# Reading the Interface Between a Minibinder and a RidA Family Protein

An arginine stands on a helix of our target, right next to a glutamate, so that two opposite charges sit side by side. The target is a RidA family protein from Burkholderiales, and the site also takes in a strand lysine and several loops, one of them rich in proline. What should a binder offer such a surface?

Here is the target: MNQIERIPTPMPVPFSKAVRAGGFLFLSGQLAMNADASIVEGDITVQTRVVLERIAATLQELGSGMGDVVKTTVWLGNLDDFAAFNDEYRKHFTAGLPARSTVEAKLYRDAKVEIEVTAFAPGR

And here is the starting minibinder, whose 91 residues meet the target with two helices: SRTERLIAKYEAQLEVLNAELNPFVQEMQALRAQALALDPGDKDDKKRIKELAYQIFKAENKLIAVIEKQNPVDRKLYRAEQRLERERRGQ

Computed backbone of the complex, before any changes:
């Protein structure tokens, strides 16, 4: 159980979809992307919902869930969105809040939010 | 107690919804396995990978729809569990 398992993406990108190590899942950062890699149109509330929904789906596929998330890192394109981001964000953590860092950064294609999570991987 | 009955009700609802997740999780896993077996450097395989990625995206949306049904039930269960804990401490 001390092995590193890298969960690949089929795209030729220089990063894993997730890495499983030490009883945790480390997911790559997520943006609110459409199937064609464009950014979903919408304000911070819409983009936050899309990001967290996709994270939830990825965790479910890997045998975990949002209740297993212990840490999030959040990049906001504009900190003026902080309050509206928090309002949507809290809806997605129904069993308890993870530890969190939130910072401002210029994001890919002017996305409004990017979120990276670490989840406890039950049964590991 | 009434709180214990509410907890049992919400747990039963979540058990039904958890079972609804399984076919979509299995579909996504099967599609990803197909995509990972292909060579992204091969022209025909690259096209097939893009087609599989779109199918995975659609399956993911179905999974998300079930997760969205679970969220309010999870919130109700959490609140009921907190209430039961308080009731037991008060005795």
């Amino acid at each position: 159980m001390n092995q590193i398992e890298r969960i690949p993406t089929p795209m030729p990108v220089p990063f894993s979809k997730a890495v499983r190590a030490g009883g945790f899942l480390f997911l790559s950062g997520q943006l609110a992307m459409n199937a064609d890699a464009s950014i979903v149109e919408g304000d911070i509330t819409v983009q936050t919902r899309v990001v967290l929904e996709r994270i939830a789906a990825t965790l479910q596929e890997l045998g975990s869930g949002m209740g297993d998330v212990v840490k999030t890192t959040v990049w906001l394109g504009n900190l003026d969105d902080f309050a509206a981001f928090n309002d949507e964000y809290r809806k997605h953590f129904t069993a308890g809040l993870p530890a969190r860092s939130t910072v401002e950064a210029k994001l890919y294609r002017d996305a409004k939010v990017e979120i990276e999570v670490t989840a406890f991987a039950p049964g590991r | 107690s009434r709180t214990e009955r509410l907890i049992a009700k919400y747990e039963a609802q979540l058990e039904v919804l958890n079972a609804e997740l399984n076919p979509f999780v299995q579909e996504m896993q099967a599609l990803r396995a197909q995509a990972l077996a292909l060579d992204p450097g091969d022209k025909d395989d690259k096209k097939r990978i893009k087609e599989l990625a779109y199918q995975i995206f659609k399956a993911e949306n179905k999974l998300i729809a079930v997760i969205e049904k679970q969220n309010p039930v999870d919130r109700k269960l959490y609140r009921a569990e907190q209430r039961l804990e308080r009731e037991r401490r008060g005795q």

Every structure and outcome we discuss is a computed prediction, and none is a laboratory measurement. Each round makes one or more swaps in the binder and compares the variant with the reference, meaning the best design so far. The starting design is our first reference.

## Round 1: Ala35→Ile + Asp74→His

Where does the Ala35→Ile + Asp74→His variant stand in predicted binding? Far behind the reference.

In the reference, the binder's Ala35, on helix 1, rests against target Pro10, while its Asp74, on helix 2, meets target Thr94. The variant cannot be placed reliably on the target, so we have no new contacts to read. Isoleucine may crowd the proline, but with two swaps at once we cannot tell which is responsible.

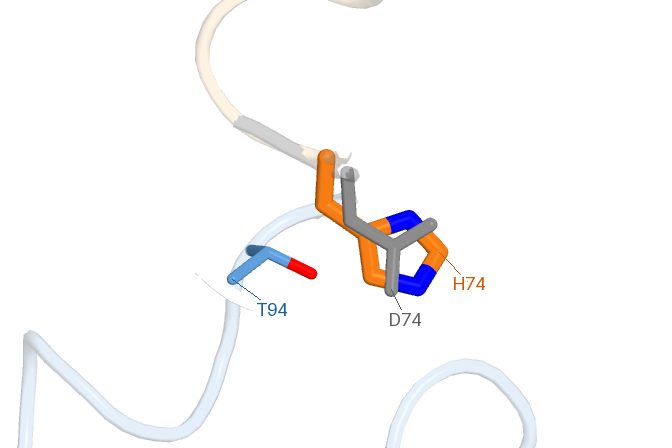
Asp74→His near target Thr94, with the variant laid onto the earlier pose, the old side chain in gray, the new one in orange and the target in blue. Each close-up shows one of several predicted models, with close polar atoms joined by dashes; the discussion ignores those that don't recur across predictions.

## Round 2: Arg32→Gln

Is Arg32→Gln likely to harm binding? Yes, it is predicted to be harmful.

Arg32, on binder helix 1, has mixed company: it forms a salt bridge with target Glu61 but also lies against the positive charge of target Lys17. Neutral glutamine gives up both the attraction and the repulsion, and no dependable arrangement of the complex emerges. Relief from the repulsion apparently does not pay for the lost bridge.

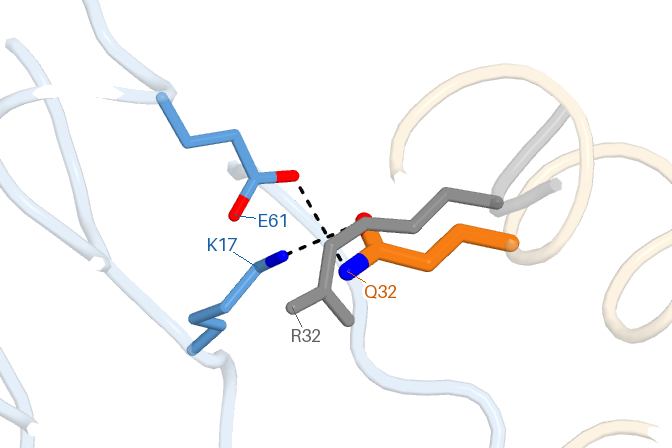
Arg32→Gln beside target Lys17 and Glu61.

## Round 3: Glu60→Met

What does Glu60→Met do to the modelled strength of the complex? It weakens it greatly.

Here we meet our opening arginine, target Arg54. Glu60, on binder helix 2, forms a salt bridge with it and also touches target Ala57. Methionine has comparable reach but no charge, and the variant has no convincing position on the target. That suggests the carboxylate matters.

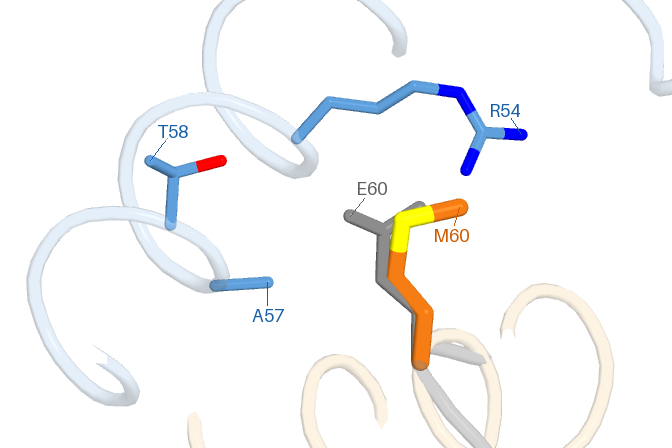
Glu60→Met, overlaid on the earlier pose, with target Arg54, Ala57 and Thr58.

## Round 4: Glu60→Leu

What is the likely effect of Glu60→Leu? A large loss in predicted binding.

Leucine sits comfortably in helices and could in principle cover target Ala57, but it cannot pair with target Arg54 as glutamate does. Again the binder's placement is uncertain. Two differently shaped hydrophobic side chains fare alike, which points toward the missing salt bridge.

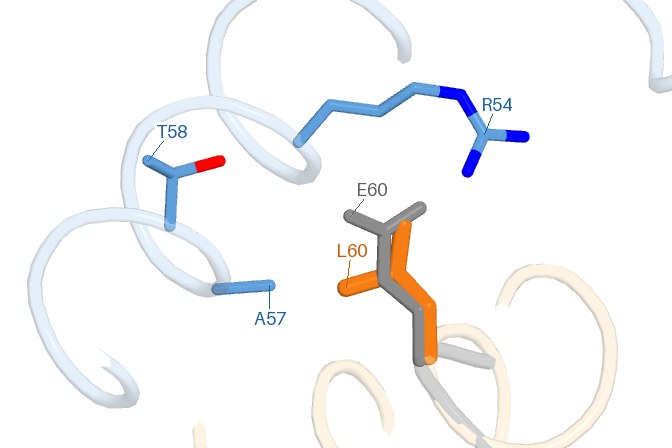
Glu60→Leu, superimposed on the earlier pose, near target Arg54, Ala57 and Thr58.

## Round 5: Ile67→Gln

Is Ile67→Gln predicted to improve on the reference? No, it is a step backward.

Ile67, on binder helix 2, leans on target Ala56. Glutamine loses that contact and only grazes target Glu53, Arg54 and Ala57. Elsewhere, binder Gln29 gains packing against target Glu61, but binder Ile49 leaves target Pro10 and binder Asp74 leaves target Thr94. A polar amide is probably a poor cover for an alanine's methyl group.

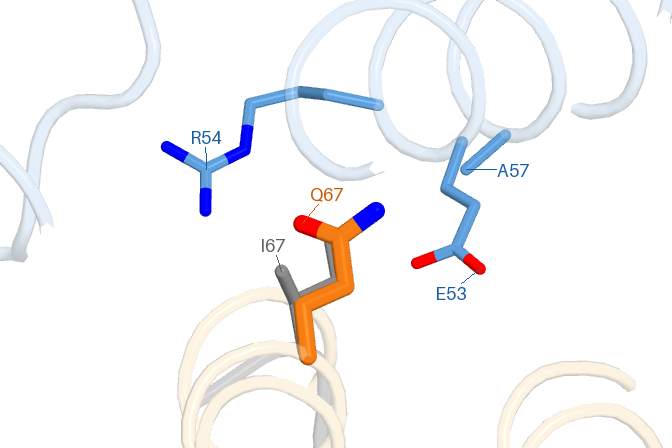
Ile67→Gln with target Glu53, Arg54 and Ala57, the old binder laid onto the new pose.

## Round 6: Arg32→Tyr

Where does Arg32→Tyr leave us in predicted binding? Behind the reference.

Tyrosine keeps contact with target Lys17 and Glu61 and reaches target Pro10 too, while binder Val25 settles against target Gln60. But the salt bridge to Glu61 is gone, as is a distant hydrogen bond from binder Arg75 to the backbone of target Lys91. Touching more of the target, it seems, need not make up for losing a charge pair.

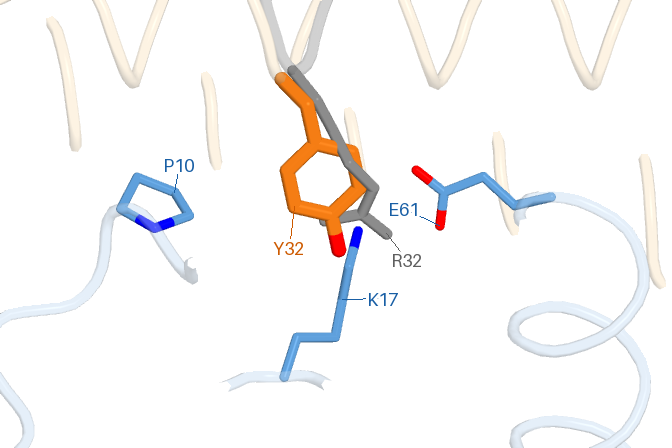
Arg32→Tyr among target Pro10, Lys17 and Glu61.

## Round 7: Val25→Phe + Ala35→Val

Should we expect Val25→Phe + Ala35→Val to hurt binding? Yes, the predicted harm is large.

Both swaps add bulk to binder helix 1, where Val25 only brushes target Gln60 and Glu61 and Ala35 fits against target Pro10. The variant yields no trustworthy view of the interface. As in round 1, a branched residue at binder position 35 accompanies a large loss, but each time it has a companion swap, so crowding remains a suspicion.

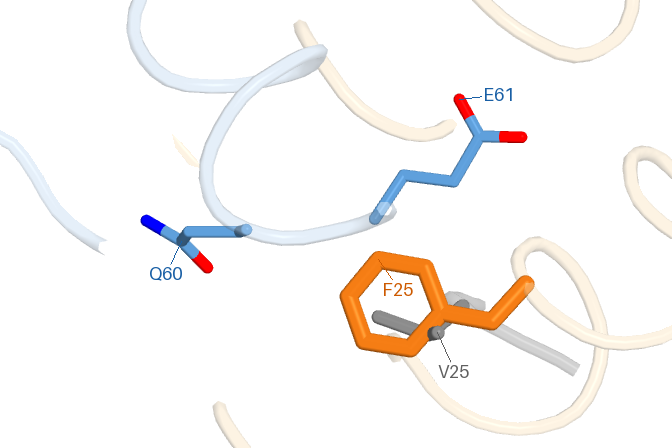
Val25→Phe next to target Gln60 and Glu61.

## Round 8: Ile67→Val

What does Ile67→Val do to the computed strength of the complex? It weakens it sharply.

Valine is just one carbon smaller than the isoleucine that reaches target Ala56, yet the binder can no longer be positioned with confidence. Taken with the glutamine result, this suggests that the position needs both reach and hydrophobic character. The contacts do not explain why so small a change costs so much.

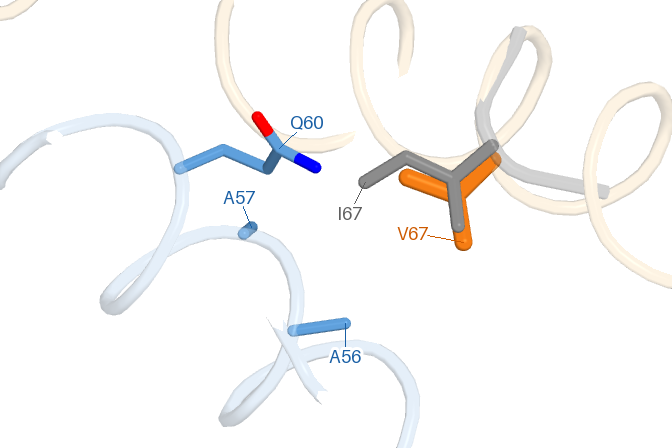
Ile67→Val facing target Ala56, Ala57 and Gln60.

## Round 9: Phe57→Leu

What should we expect from Phe57→Leu? A loss in predicted binding.

The ring of Phe57, on binder helix 2, spans Asn34 and Ala35 in a target loop and Arg54 on the target helix. Leucine retains only the alanine, and binder Arg75 also loses its hydrogen bond to the backbone of target Lys91. The shorter, branched side chain probably covers too little of the loop.

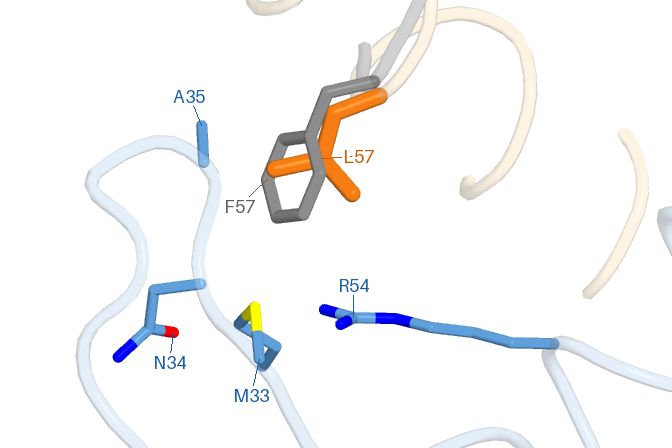
Phe57→Leu with target Met33, Asn34, Ala35 and Arg54.

## Round 10: Glu60→Asn

Is the Glu60→Asn variant predicted to be an improvement? No, it is a long step backward.

Asparagine is polar, but it is uncharged and shorter than the glutamate that pairs with target Arg54. As with methionine and leucine, no reliable binding mode appears. We can infer that polarity alone is not enough, and that this position needs a negative charge within reach of the arginine.

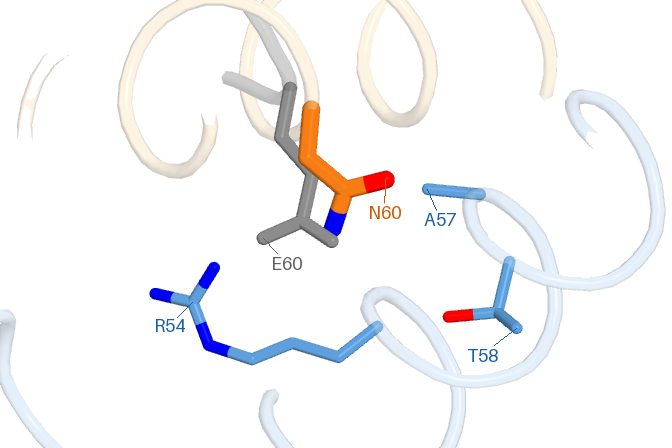
Glu60→Asn, set onto the earlier pose, beside target Arg54, Ala57 and Thr58.

## Round 11: Glu68→Arg

Where does the Glu68→Arg variant stand in modelled binding? Ahead of the reference.

Glu68, on binder helix 2, presses one negative charge against another, target Glu53. Arginine keeps the contact and makes it a salt bridge, and binder Glu60 adds packing against target Arg54. The target's two neighbouring charges now each face an opposite one, which plausibly explains the gain. We carry Arg68 forward in the new reference.

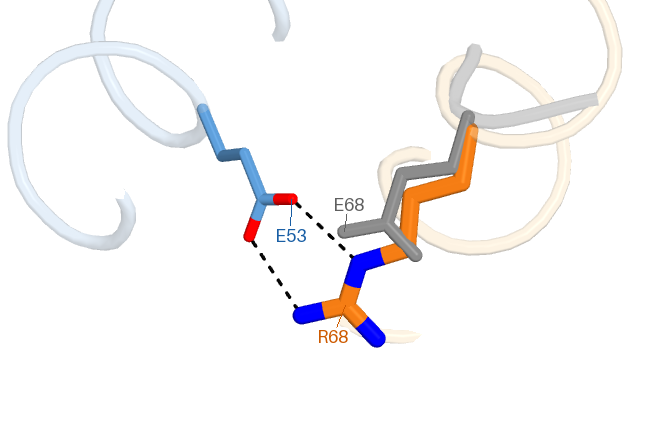
Glu68→Arg opposite target Glu53.

## Round 12: Arg32→Glu

Is Arg32→Glu likely to be harmful? No, it is predicted to benefit binding.

Reversing the charge exchanges the partners' roles: binder Glu32 forms a salt bridge with target Lys17 and has target Glu61 as its like-charged neighbour. Binder Ile49 loses its packing with target Pro10, and binder Glu60 its packing with target Arg54. Since neutral glutamine and tyrosine both trail arginine, a salt bridge here seems valuable, though the contacts do not show why the lysine is the better partner. Glu32 joins the reference.

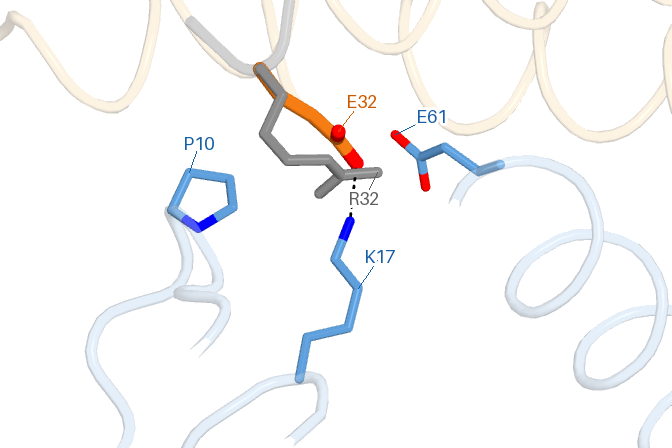
Arg32→Glu with target Pro10, Lys17 and Glu61.

## Round 13: Gly41→Asp

What does Gly41→Asp do to the predicted strength of the complex? Nothing notable.

Position 41 lies in the loop between the binder's helices, and neither glycine nor aspartate makes lasting contact with the target. The added charge presumably has no partner to attract or repel across the interface. The reference keeps its glycine.

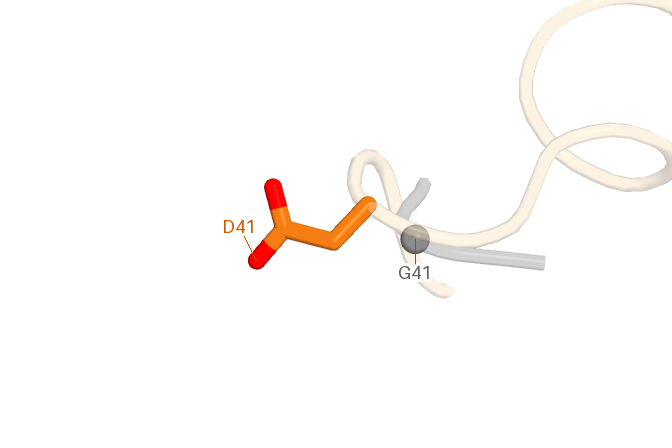
Gly41→Asp, with no target residue close enough to be drawn.

## Round 14: Glu32→His + Leu63→Gln

What is the likely effect of Glu32→His + Leu63→Gln? A large drop in computed binding.

Binder His32 touches target Pro10 and hydrogen-bonds to target Lys17 and Glu61, but the salt bridge is lost. On binder helix 2, Leu63 lies against target Ala57 and Gln60; glutamine keeps only Ala57, adding a hydrogen bond to its backbone. Binder Ile67 and Gln70 pick up target Gln60, and binder Glu60 shifts its packing from target Ala57 to Arg54.

New hydrogen bonds must repay the cost of taking polar groups out of water, and these may not. We cannot divide the blame between the swaps, and neither is kept.

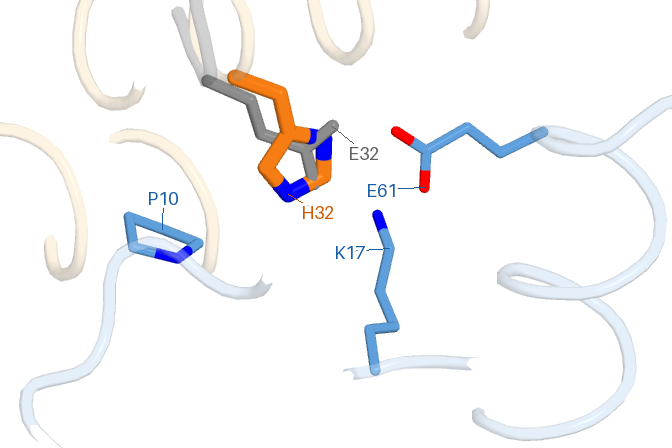
Glu32→His near target Pro10, Lys17 and Glu61.

## Round 15: Ala53→Ile + Arg75→Gly

Is Ala53→Ile + Arg75→Gly predicted to improve on the reference? Yes, it is an improvement.

Both positions are on binder helix 2. Ala53 hardly reaches target Met11, whereas isoleucine nestles against both Pro10 and Met11 in that hydrophobic loop. Glycine at 75 gives up arginine's hydrogen bond to the backbone of target Lys91 and most of its contact with target Thr94. Binder Glu60 also regains its packing with target Arg54. The added hydrophobic contact is a tempting explanation, but neither swap is tested alone. Both go forward.

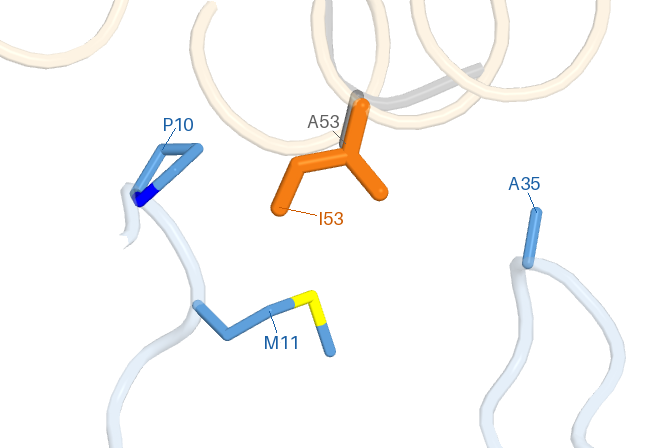
Ala53→Ile alongside target Pro10, Met11 and Ala35.

## Round 16: Leu21→Ala

Where does Leu21→Ala place the design in predicted binding? Ahead of the reference.

Leu21, on binder helix 1, rests on target Gln60. Alanine scarcely reaches it, and binder Leu63 lets go of it too. Farther along, however, binder Asn71 gains hydrogen bonds to the backbone of target Lys91 and to target Thr94. Perhaps removing bulk in one place lets the binder settle closer in another. Ala21 becomes part of the reference.

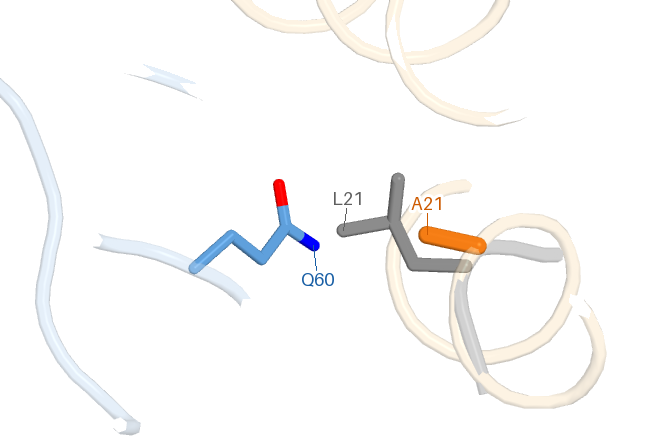
Leu21→Ala beside target Gln60.

## Round 17: Tyr54→Phe

Is Tyr54→Phe likely to damage binding? No, it is predicted to be neutral.

Tyr54, on binder helix 2, lies against target Ala35. Without the hydroxyl group, the ring only skims that residue. Neither the hydroxyl nor the closer contact appears to contribute much, and the reference stays as it is.

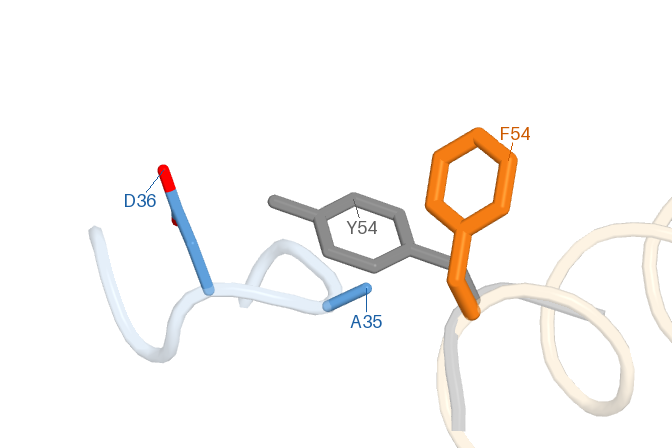
Tyr54→Phe near target Ala35 and Asp36.

## Round 18: Phe57→Met

What does Phe57→Met do to the modelled strength of the complex? It leaves it about the same.

Methionine loses the ring's contact with target Arg54 but holds both target Asn34 and Ala35. Recall that leucine, on an earlier reference, holds only the alanine and falls behind. Reach along this loop may therefore matter more than an aromatic ring. We keep Phe57.

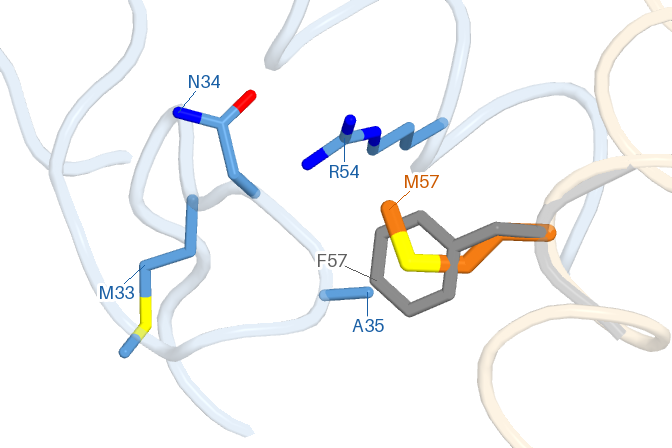
Phe57→Met among target Met33, Asn34, Ala35 and Arg54.

## Round 19: Tyr54→Ala

What is the likely effect of Tyr54→Ala? No real change in predicted binding.

The whole ring goes, and its packing against target Ala35 dwindles to a light touch. Together with the phenylalanine result, this suggests that binder position 54 carries little of the load, even though it is at the interface. Tyr54 stays.

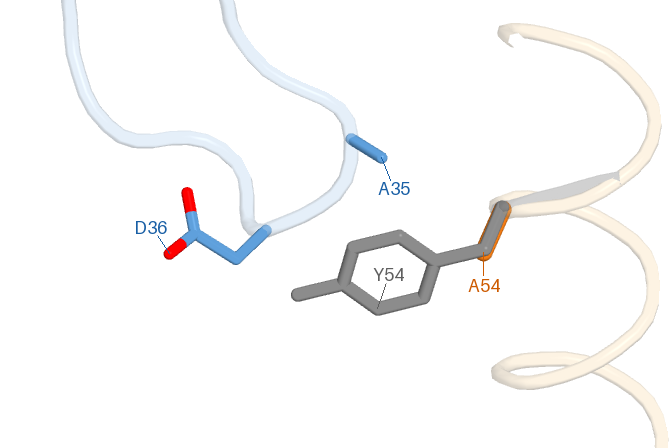
Tyr54→Ala with target Ala35 and Asp36.

## What does this target want from a binder?

The best design of the series carries Leu21→Ala + Arg32→Glu + Ala53→Ile + Glu68→Arg + Arg75→Gly. It ranks far above the start in predicted binding, and its interface is modelled with confidence.

Its sequence is: SRTERLIAKYEAQLEVLNAEANPFVQEMQALEAQALALDPGDKDDKKRIKELIYQIFKAENKLIAVIRKQNPVDGKLYRAEQRLERERRGQ

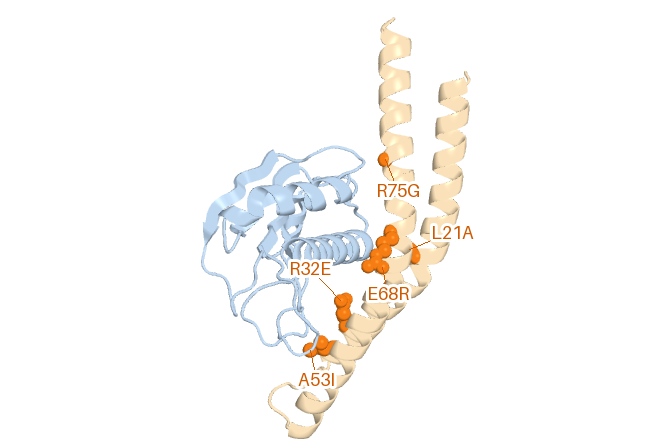
The whole final complex, with the target in pale blue, the binder in pale orange and the side chains that differ from the start as orange spheres.

The predictions favor, first, matched charges: binder Glu60 against target Arg54, binder Arg68 against target Glu53, and binder Glu32 against target Lys17. Glu60 looks especially important, since every replacement tried brings a large predicted loss.

They also favor hydrophobic side chains with enough reach. That means isoleucine at binder position 67, over target Ala56 and Ala57, and phenylalanine or methionine at binder position 57, along target Asn34 and Ala35. Binder Ile53, against target Met11, is supported only as a pair with Gly75. At binder position 21, alanine is preferred to leucine, possibly because it lets binder Asn71 hydrogen-bond to target Lys91 and Thr94. Binder positions 41 and 54 tolerate the swaps tried.

And what should we avoid? The predictions argue against neutral residues at binder positions 32 and 60, an acid facing target Glu53, a shorter or polar side chain at binder position 67, and leucine at 57. With less certainty, because those swaps come only in pairs, they also discourage extra bulk at binder positions 25 and 35 and glutamine in place of binder Leu63.